# Substitutions in a minibinder designed against ribosomal protein uS17

The target was small ribosomal subunit protein uS17 from Escherichia coli.

Target sequence: TDKIRTLQGRVVSDKMEKSIVVAIERFVKHPIYGKFIKRTTKLHVHDENNECGIGDVVEIRECRPLSKTKSWTLVRVVEKAVL

Starting binder sequence: SIERAIEAQRERVPYLMAAAERFRRIVESGSADDLEELAAKLELLMHNIRRRMRIIRRLMREVRSPELRRMLRMLMRRLRDAERYYRMARRMIQ

This is the structural model for those sequences.
Amino acid sequence: TDKIRTLQGRVVSDKMEKSIVVAIERFVKHPIYGKFIKRTTKLHVHDENNECGIGDVVEIRECRPLSKTKSWTLVRVVEKAVL
Amino acid sequence: SIERAIEAQRERVPYLMAAAERFRRIVESGSADDLEELAAKLELLMHNIRRRMRIIRRLMREVRSPELRRMLRMLMRRLRDAERYYRMARRMIQ
Repeated sequence: TDKIRTLQGRVVSDKMEKSIVVAIERFVKHPIYGKFIKRTTKLHVHDENNECGIGDVVEIRECRPLSKTKSWTLVRVVEKAVL
Repeated sequence: SIERAIEAQRERVPYLMAAAERFRRIVESGSADDLEELAAKLELLMHNIRRRMRIIRRLMREVRSPELRRMLRMLMRRLRDAERYYRMARRMIQ
């Protein structure tokens, strides 16, 4: 069985049931100065069982589009946020 | 599945209860270093508590099993207790 490609990120929004926004951070080289800078991509993710909360670290994978903005789904909660 | 959805709430509620107790102790002791930061954390805690209550109320409409309904009622009771502690803490800060 082929391994499904996944991403990790932190939940930054949980306003709607069964939906979360996950921030994925990566470091890219600055085009002028050559220093590494942080870029953040926010993805809309399906959370079928309402498992996630803001601040959680989660693993997600791409899936067929569930809506215009939601083509990712939750794989698991890696770490629950400690408030 | 609905069972998985219930289990997710059962796993999350203790984390919220522990946070509520921790903040209650900080407020009662007067040991907070930064009241603005504490207030922001309390608002986030309350957001999480209320979201869980909404989710559990929805599950109660779908669940028929007496045992699962008893569990959902118990979780709701715990969340209401945490909300009470939040309200007490908020008044003490303001």

All structures and changes in binding were computed, and none was confirmed by measurement.

## Contacts with the target's Asn49–Ile54 loop and C-terminal tail

Relative to the starting design, which served as the reference, F23H/I26L/N48E/R52Q gave a poorer predicted binder. Binder Arg52 had hydrogen-bonded to the backbone of target Asn50 and Cys52, whereas Gln52 made no lasting contact. Binder Glu48 bonded to the backbone of target Ile54 but brought a negative charge near target Asp14. These changes may have outweighed a new hydrogen bond from binder His23 to target Leu83.

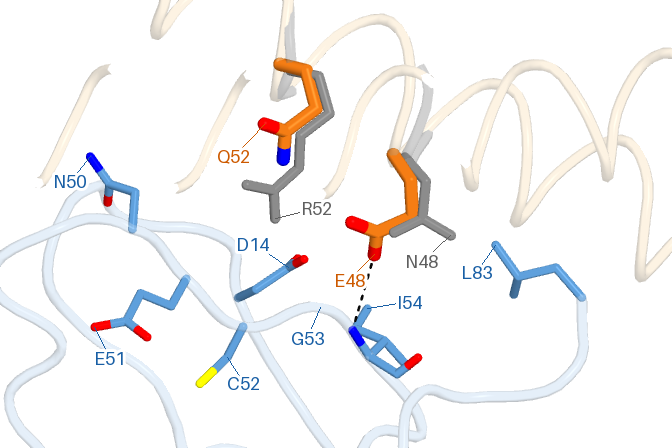
N48E and R52Q near target Asp14, Asn50, Cys52 and Ile54, with old side chains in gray, new ones in orange and target residues in blue. Dashes in these pictures mark polar contacts in a single prediction; some don't hold up in repeat predictions, and the text doesn't count them.

With F23L/R52S/A82V/E83R in place, predicted binding was slightly worse. Binder Leu23 lay against target Leu83 as phenylalanine had, and binder positions 82 and 83 were off the interface. The short Ser52 lost the arginine's hold on the target loop, a possible cause of the decline. Binder Gln9 and Arg22 also lost their hydrogen bonds to the target backbone.

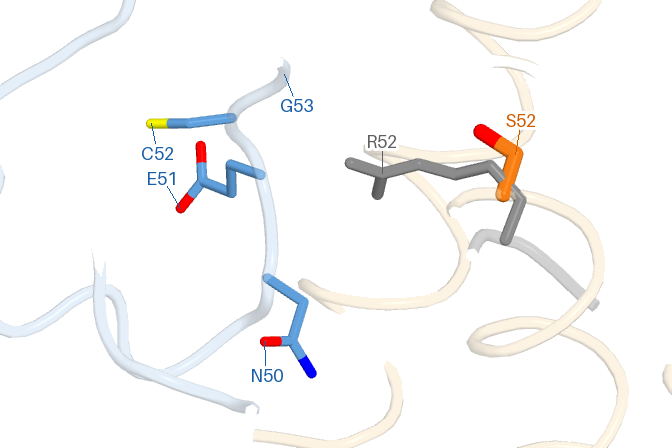
R52S beside target Asn50, Glu51, Cys52 and Gly53.

Computed binding with E11N/Y15H/R52S worsened. Binder His15 kept the tyrosine's contact with target Lys80 and added a hydrogen bond to the Ala81 backbone, while binder position 11 still only grazed Lys80. This apparently did not offset the loss of the binder's Arg52 bonds and of contacts from its Arg4, Ala5 and Gln9 to target Asn49.

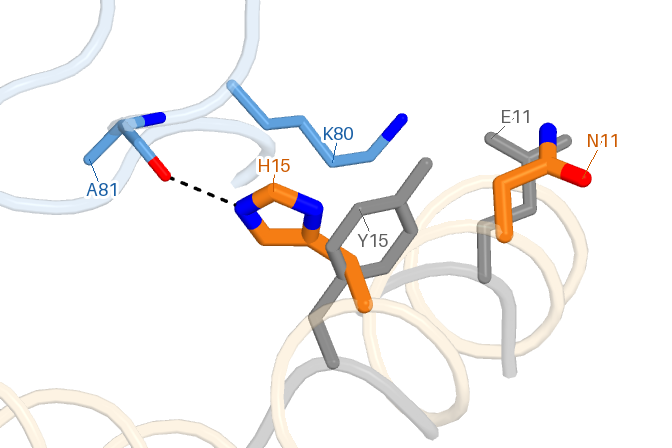
Y15H and E11N with target Lys80 and Ala81.

With E11Q/F23M/R52T/I55H, affinity was expected to decrease. Binder Met23 and His55 preserved the packing against target Leu83 and Asn50, respectively. Thr52 did not replace the arginine's hydrogen bonds, and binder Arg4 lost its salt bridge to target Glu51, again suggesting a looser hold on the loop.

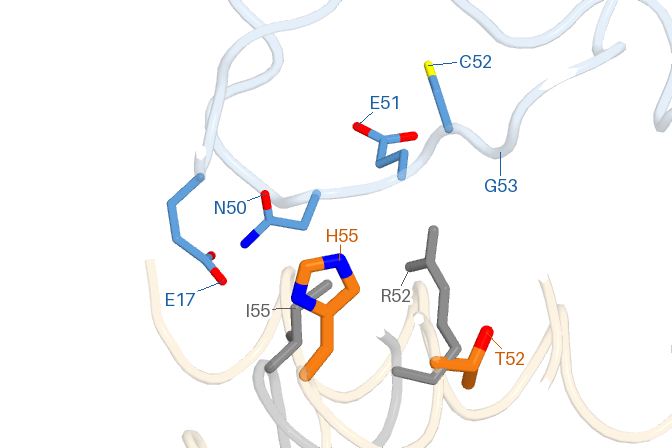
I55H and R52T near target Glu17, Asn50 and Cys52.

The interface after R12H/Y15E/R22L/R52N was predicted to be far less stable. The mutant could not be placed reliably on the target, so its contacts were unknown. In the reference, binder Arg12 formed a salt bridge with target Asp56, bonded to the Glu51 backbone and, like binder Tyr15, rested against Lys80. Binder Arg22 and Arg52 held the backbone of the tail and loop. Removing these arginines while adding a glutamate probably suited the acidic site poorly, although no single substitution could be blamed.

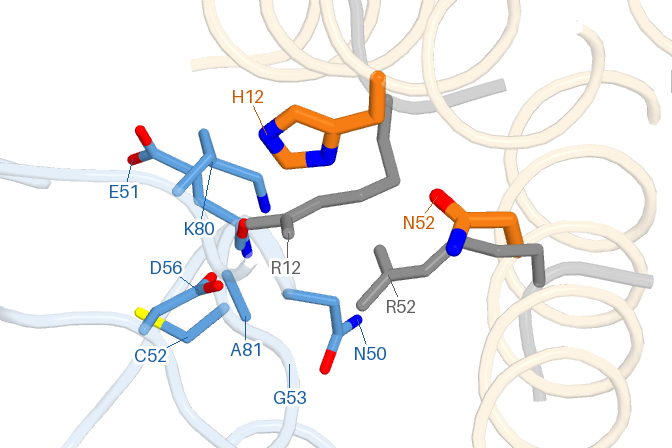
R12H and R52N with target Asn50, Glu51, Cys52, Asp56 and Lys80.

In the R4N/E11N/V63A/M74E mutant, the modelled association was slightly stronger than in the reference. Binder Asn4 gave up the arginine's salt bridge to target Glu51 and only brushed Asn49. Binder Asn11 remained marginal to target Lys80, and the other substitutions lay outside the interface. The contacts did not explain the gain. This mutant became the reference.

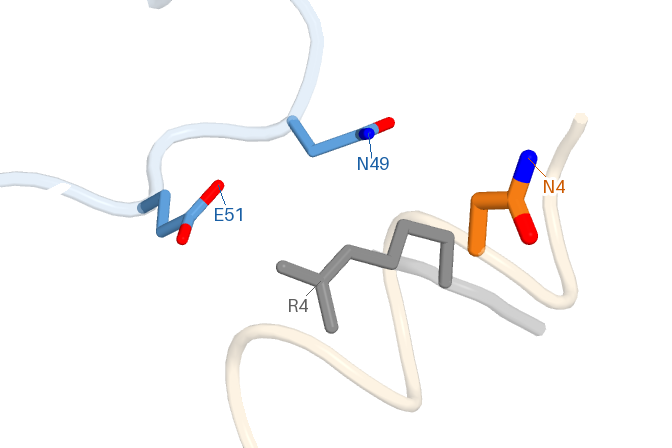
R4N beside target Asn49 and Glu51.

## The surface facing target Gly53 and the binder's periphery

Relative to the reference, F23N/N48H/Y86K produced a better predicted binder. Asn48, on binder helix 2, had scarcely reached the target, whereas His48 packed against target Gly53 and Leu83 and hydrogen-bonded to the Ile54 backbone. An imidazole ring plausibly suited this spot because glycine leaves room for close packing beside the backbone. Binder Asn23 also exchanged packing on target Leu83 for a backbone hydrogen bond, and Lys86 made no contact, so the histidine's share was not isolated. All three substitutions were carried forward.

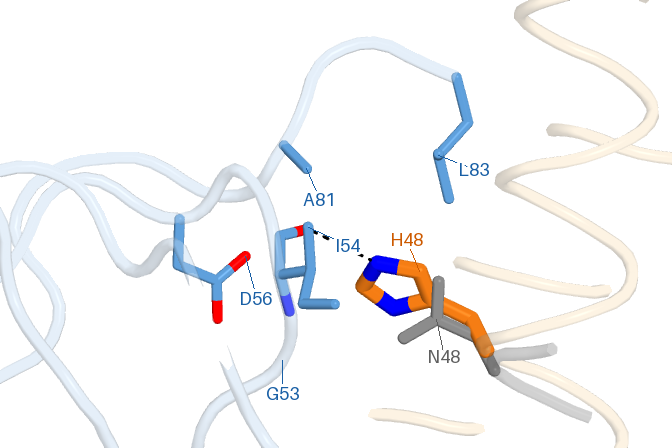
N48H among target Gly53, Ile54 and Leu83.

With I26L/L38M/E83M in place, the binder was predicted to bind about equally well. None of these binder positions engaged the target before or after substitution, and the reference was retained.

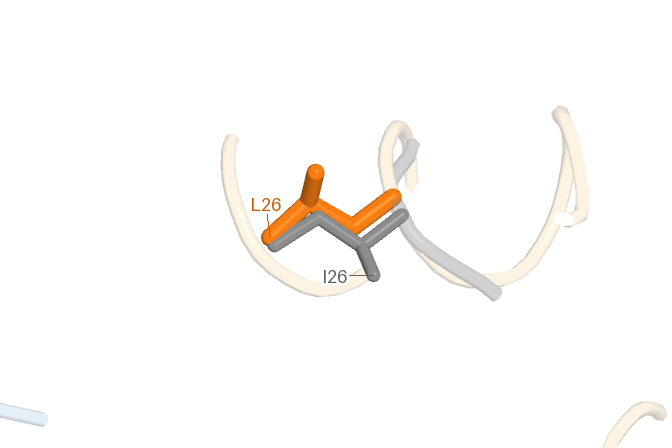
I26L, with no target residue near enough to be drawn.

Computed binding with D33G/I56V/Y85N/M88E held roughly level. These positions also lay off the interface. Binder Arg51 gained a hydrogen bond to the backbone of target Met16, and binder Ile55 met target Glu17, without evident benefit. The substitutions were not kept.

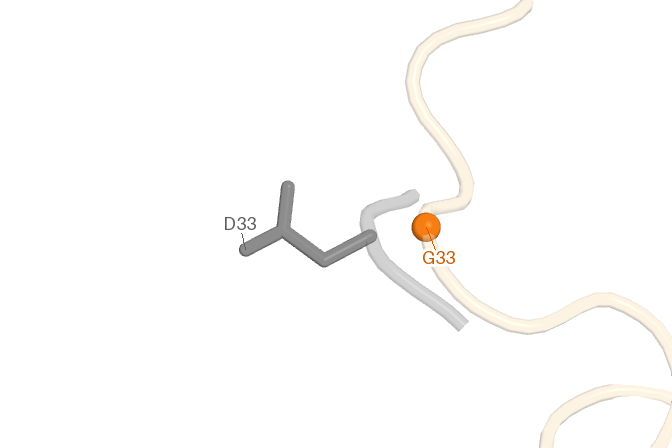
D33G, with no target residue within drawing range.

## Helices 1 and 2 against the target's loops and tail

With R52S/I56V/E62R/M88E, affinity was expected to stay about the same. Only binder position 52 had contacted the target, and serine again lost the bonds to target Asn50 and Cys52. Arg52 thus appeared dispensable in this setting, perhaps because binder His48 now secured the same loop. The reference was unchanged.

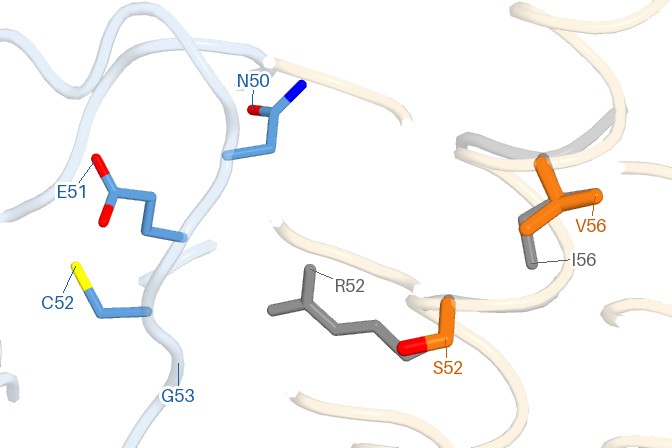
R52S and I56V near target Asn50 through Gly53.

The modelled interface after Y15L/L38M/M46E/R52N was about as stable as before. Binder Leu15 still lay against target Lys80 but lacked the hydrogen bond that Tyr15 made to the Ala81 backbone in the reference. Binder Asn52 lost the loop contacts, and positions 38 and 46 had none. The losses seemed tolerable in this combination, which was not adopted.

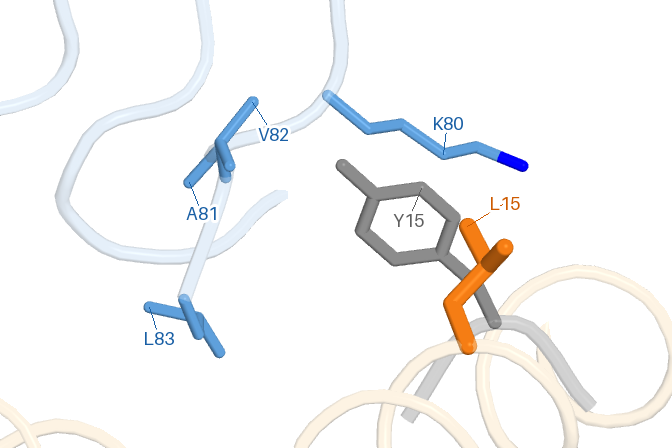
Y15L beside target Lys80 through Leu83.

In the N4R/Q9R/Y15F/H48S mutant, the predicted association was far weaker than in the reference. Binder Ser48 lost the histidine's contacts with target Gly53, Ile54 and Leu83, and neighbouring binder Leu44 and His47 lost packing on target Leu83 and Asp14, respectively. The binder's Arg4 remained marginal, its Arg9 kept the glutamine's hydrogen bonds, and its Phe15 traded a hydrogen bond for wider packing on the tail. Position 48 was therefore the likeliest source of the decline.

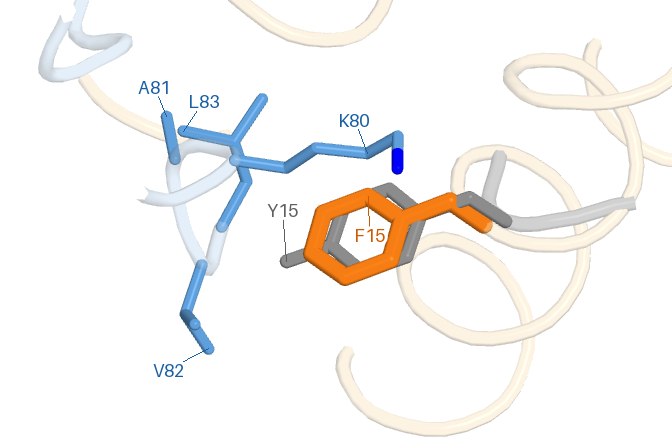
Y15F with target Lys80, Ala81, Val82 and Leu83.

Relative to the reference, Q9K/D33G/M88E yielded a roughly equivalent predicted binder. Binder Lys9 bonded to the backbone of target Asn49 and Asn50 as glutamine had, suggesting that either long hydrogen-bond donor could serve. The other substitutions made no contact, and the reference stood.

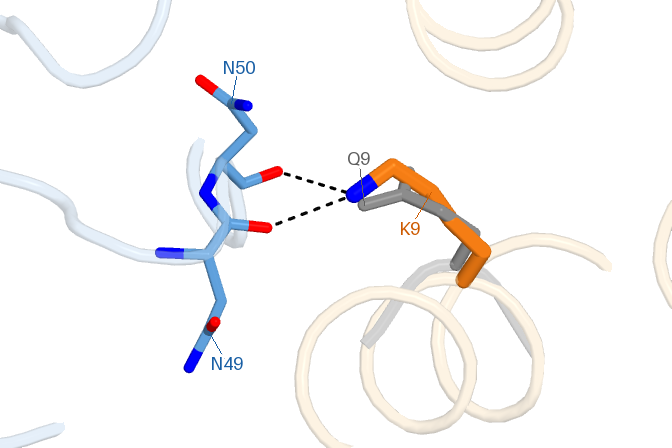
Q9K beside target Asn49 and Asn50.

With N4R/N11D/R52Q/Y85R in place, predicted binding was worse. Binder Asp11 gained a salt bridge to target Lys80, but Gln52 lost the loop contacts and Arg4 did not recover its original salt bridge. Binder Arg58 also lost its packing on target Glu17 and came near the positively charged Lys18. Similar changes at binder positions 52 and 58 had been tolerated earlier, so the contacts explained the result only partly.

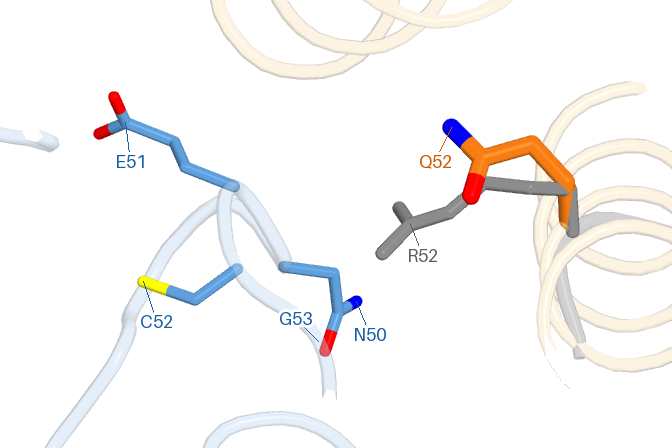
R52Q near target Asn50, Glu51, Cys52 and Gly53.

Computed binding with S31A/E36R/H48N/R52S worsened. Binder Asn48 touched target Leu83 but lost the Gly53 packing and the Ile54 hydrogen bond. Binder Ser52 again left the loop unengaged, and positions 31 and 36 were off the interface. Because R52S had been tolerated alongside His48, removal of the histidine was the more plausible cause.

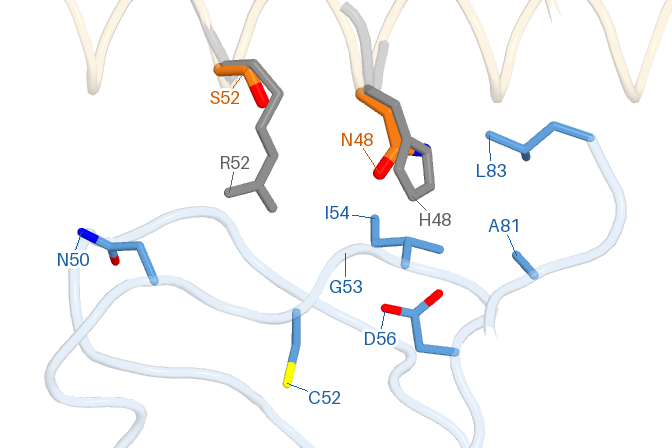
H48N and R52S with target Asn50, Cys52, Gly53, Ile54 and Leu83.

With N4R/N11G/H48E/R51K, affinity was expected to decrease. Binder Glu48 kept the hydrogen bond to target Ile54 but lost the ring's packing and placed a like charge near Asp14. Binder Lys51 preserved the salt bridge to Asp14 but not the arginine's bond to that residue's backbone. Either change could have contributed, and a new backbone hydrogen bond from binder Gly11 to target Lys80 evidently did not compensate.

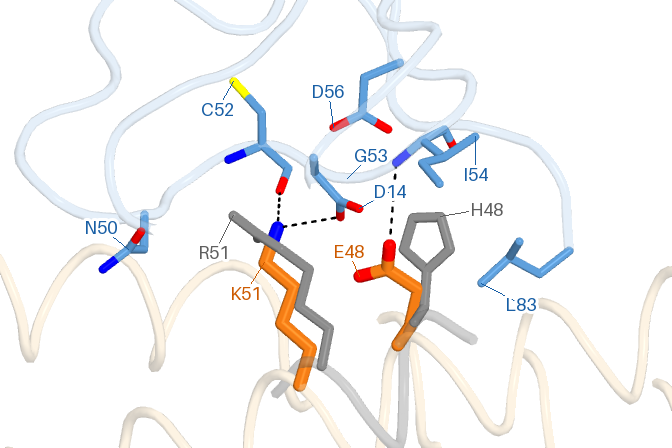
R51K and H48E near target Asp14, Cys52, Gly53 and Ile54.

The modelled interface after Q9K/M46E/R52S/E83M was slightly more stable. Binder Lys9 bonded to the backbone of target Asn50 but not Asn49, Ser52 lost the arginine's contacts, and binder Glu46 and Met83 made none. Target Leu83 gained packing from binder Tyr15 while losing it from His48. These contacts offered no clear reason for the small gain. The substitutions were kept.

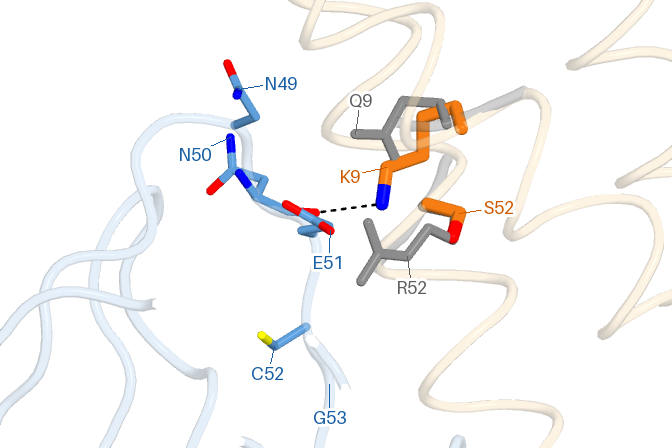
Q9K and R52S beside target Asn49 through Gly53.

## The interface as a whole

This last mutant was the best design, with predicted binding far better than at the start. It combined R4N/E11N/V63A/M74E, F23N/N48H/Y86K and Q9K/M46E/R52S/E83M.

Final binder sequence: SIENAIEAKRNRVPYLMAAAERNRRIVESGSADDLEELAAKLELLEHHIRRSMRIIRRLMREARSPELRRMLRELMRRLRDAMRYKRMARRMIQ

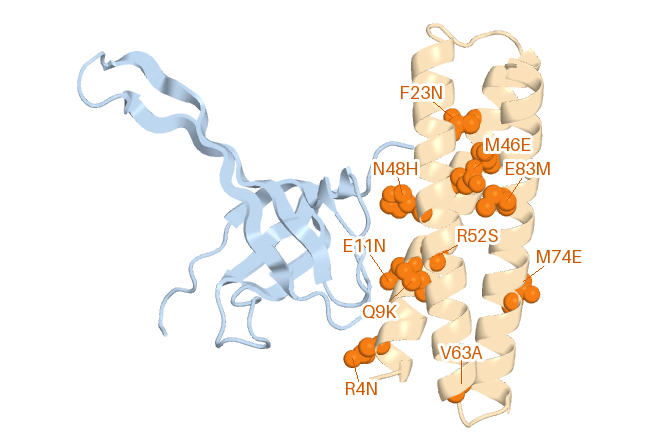
The final complex, with the target in pale blue, the binder in pale orange and side chains that differ from the start as orange spheres.

The predictions favored a binder that met the target's acidic residues with positive charges and its exposed loop backbone with hydrogen-bond donors. Binder Arg12, Arg51 and Arg58 paired with target Asp56, Asp14 and Glu17, respectively, while binder His47 bonded to Asp14 and Arg22 to the Leu83 backbone. The binder's Tyr15, Ala19, Lys41 and Leu44 packed around target Leu83, and its Ala8 and Ile55 lay against target Glu51 and Asn50. These roles were inferred mainly from the modelled contacts, since no position was varied alone.

The clearest preference was for histidine at binder position 48, where it both packed against target Gly53 and bonded to Ile54. Position 9 accepted glutamine or lysine, and position 15 tolerated leucine in place of tyrosine. Arg52 could be given up without penalty only in some mutants carrying His48.

The predictions disfavored mutants that replaced binder His48 with serine or asparagine, placed glutamate there near target Asp14, or stripped several interface arginines at once. Every mutant that restored binder Arg4 also fared worse, though always alongside other suspect substitutions. Overall, they favored preserving the central histidine and the salt-bridging arginines at 12, 51 and 58 over adding contacts around target Lys80.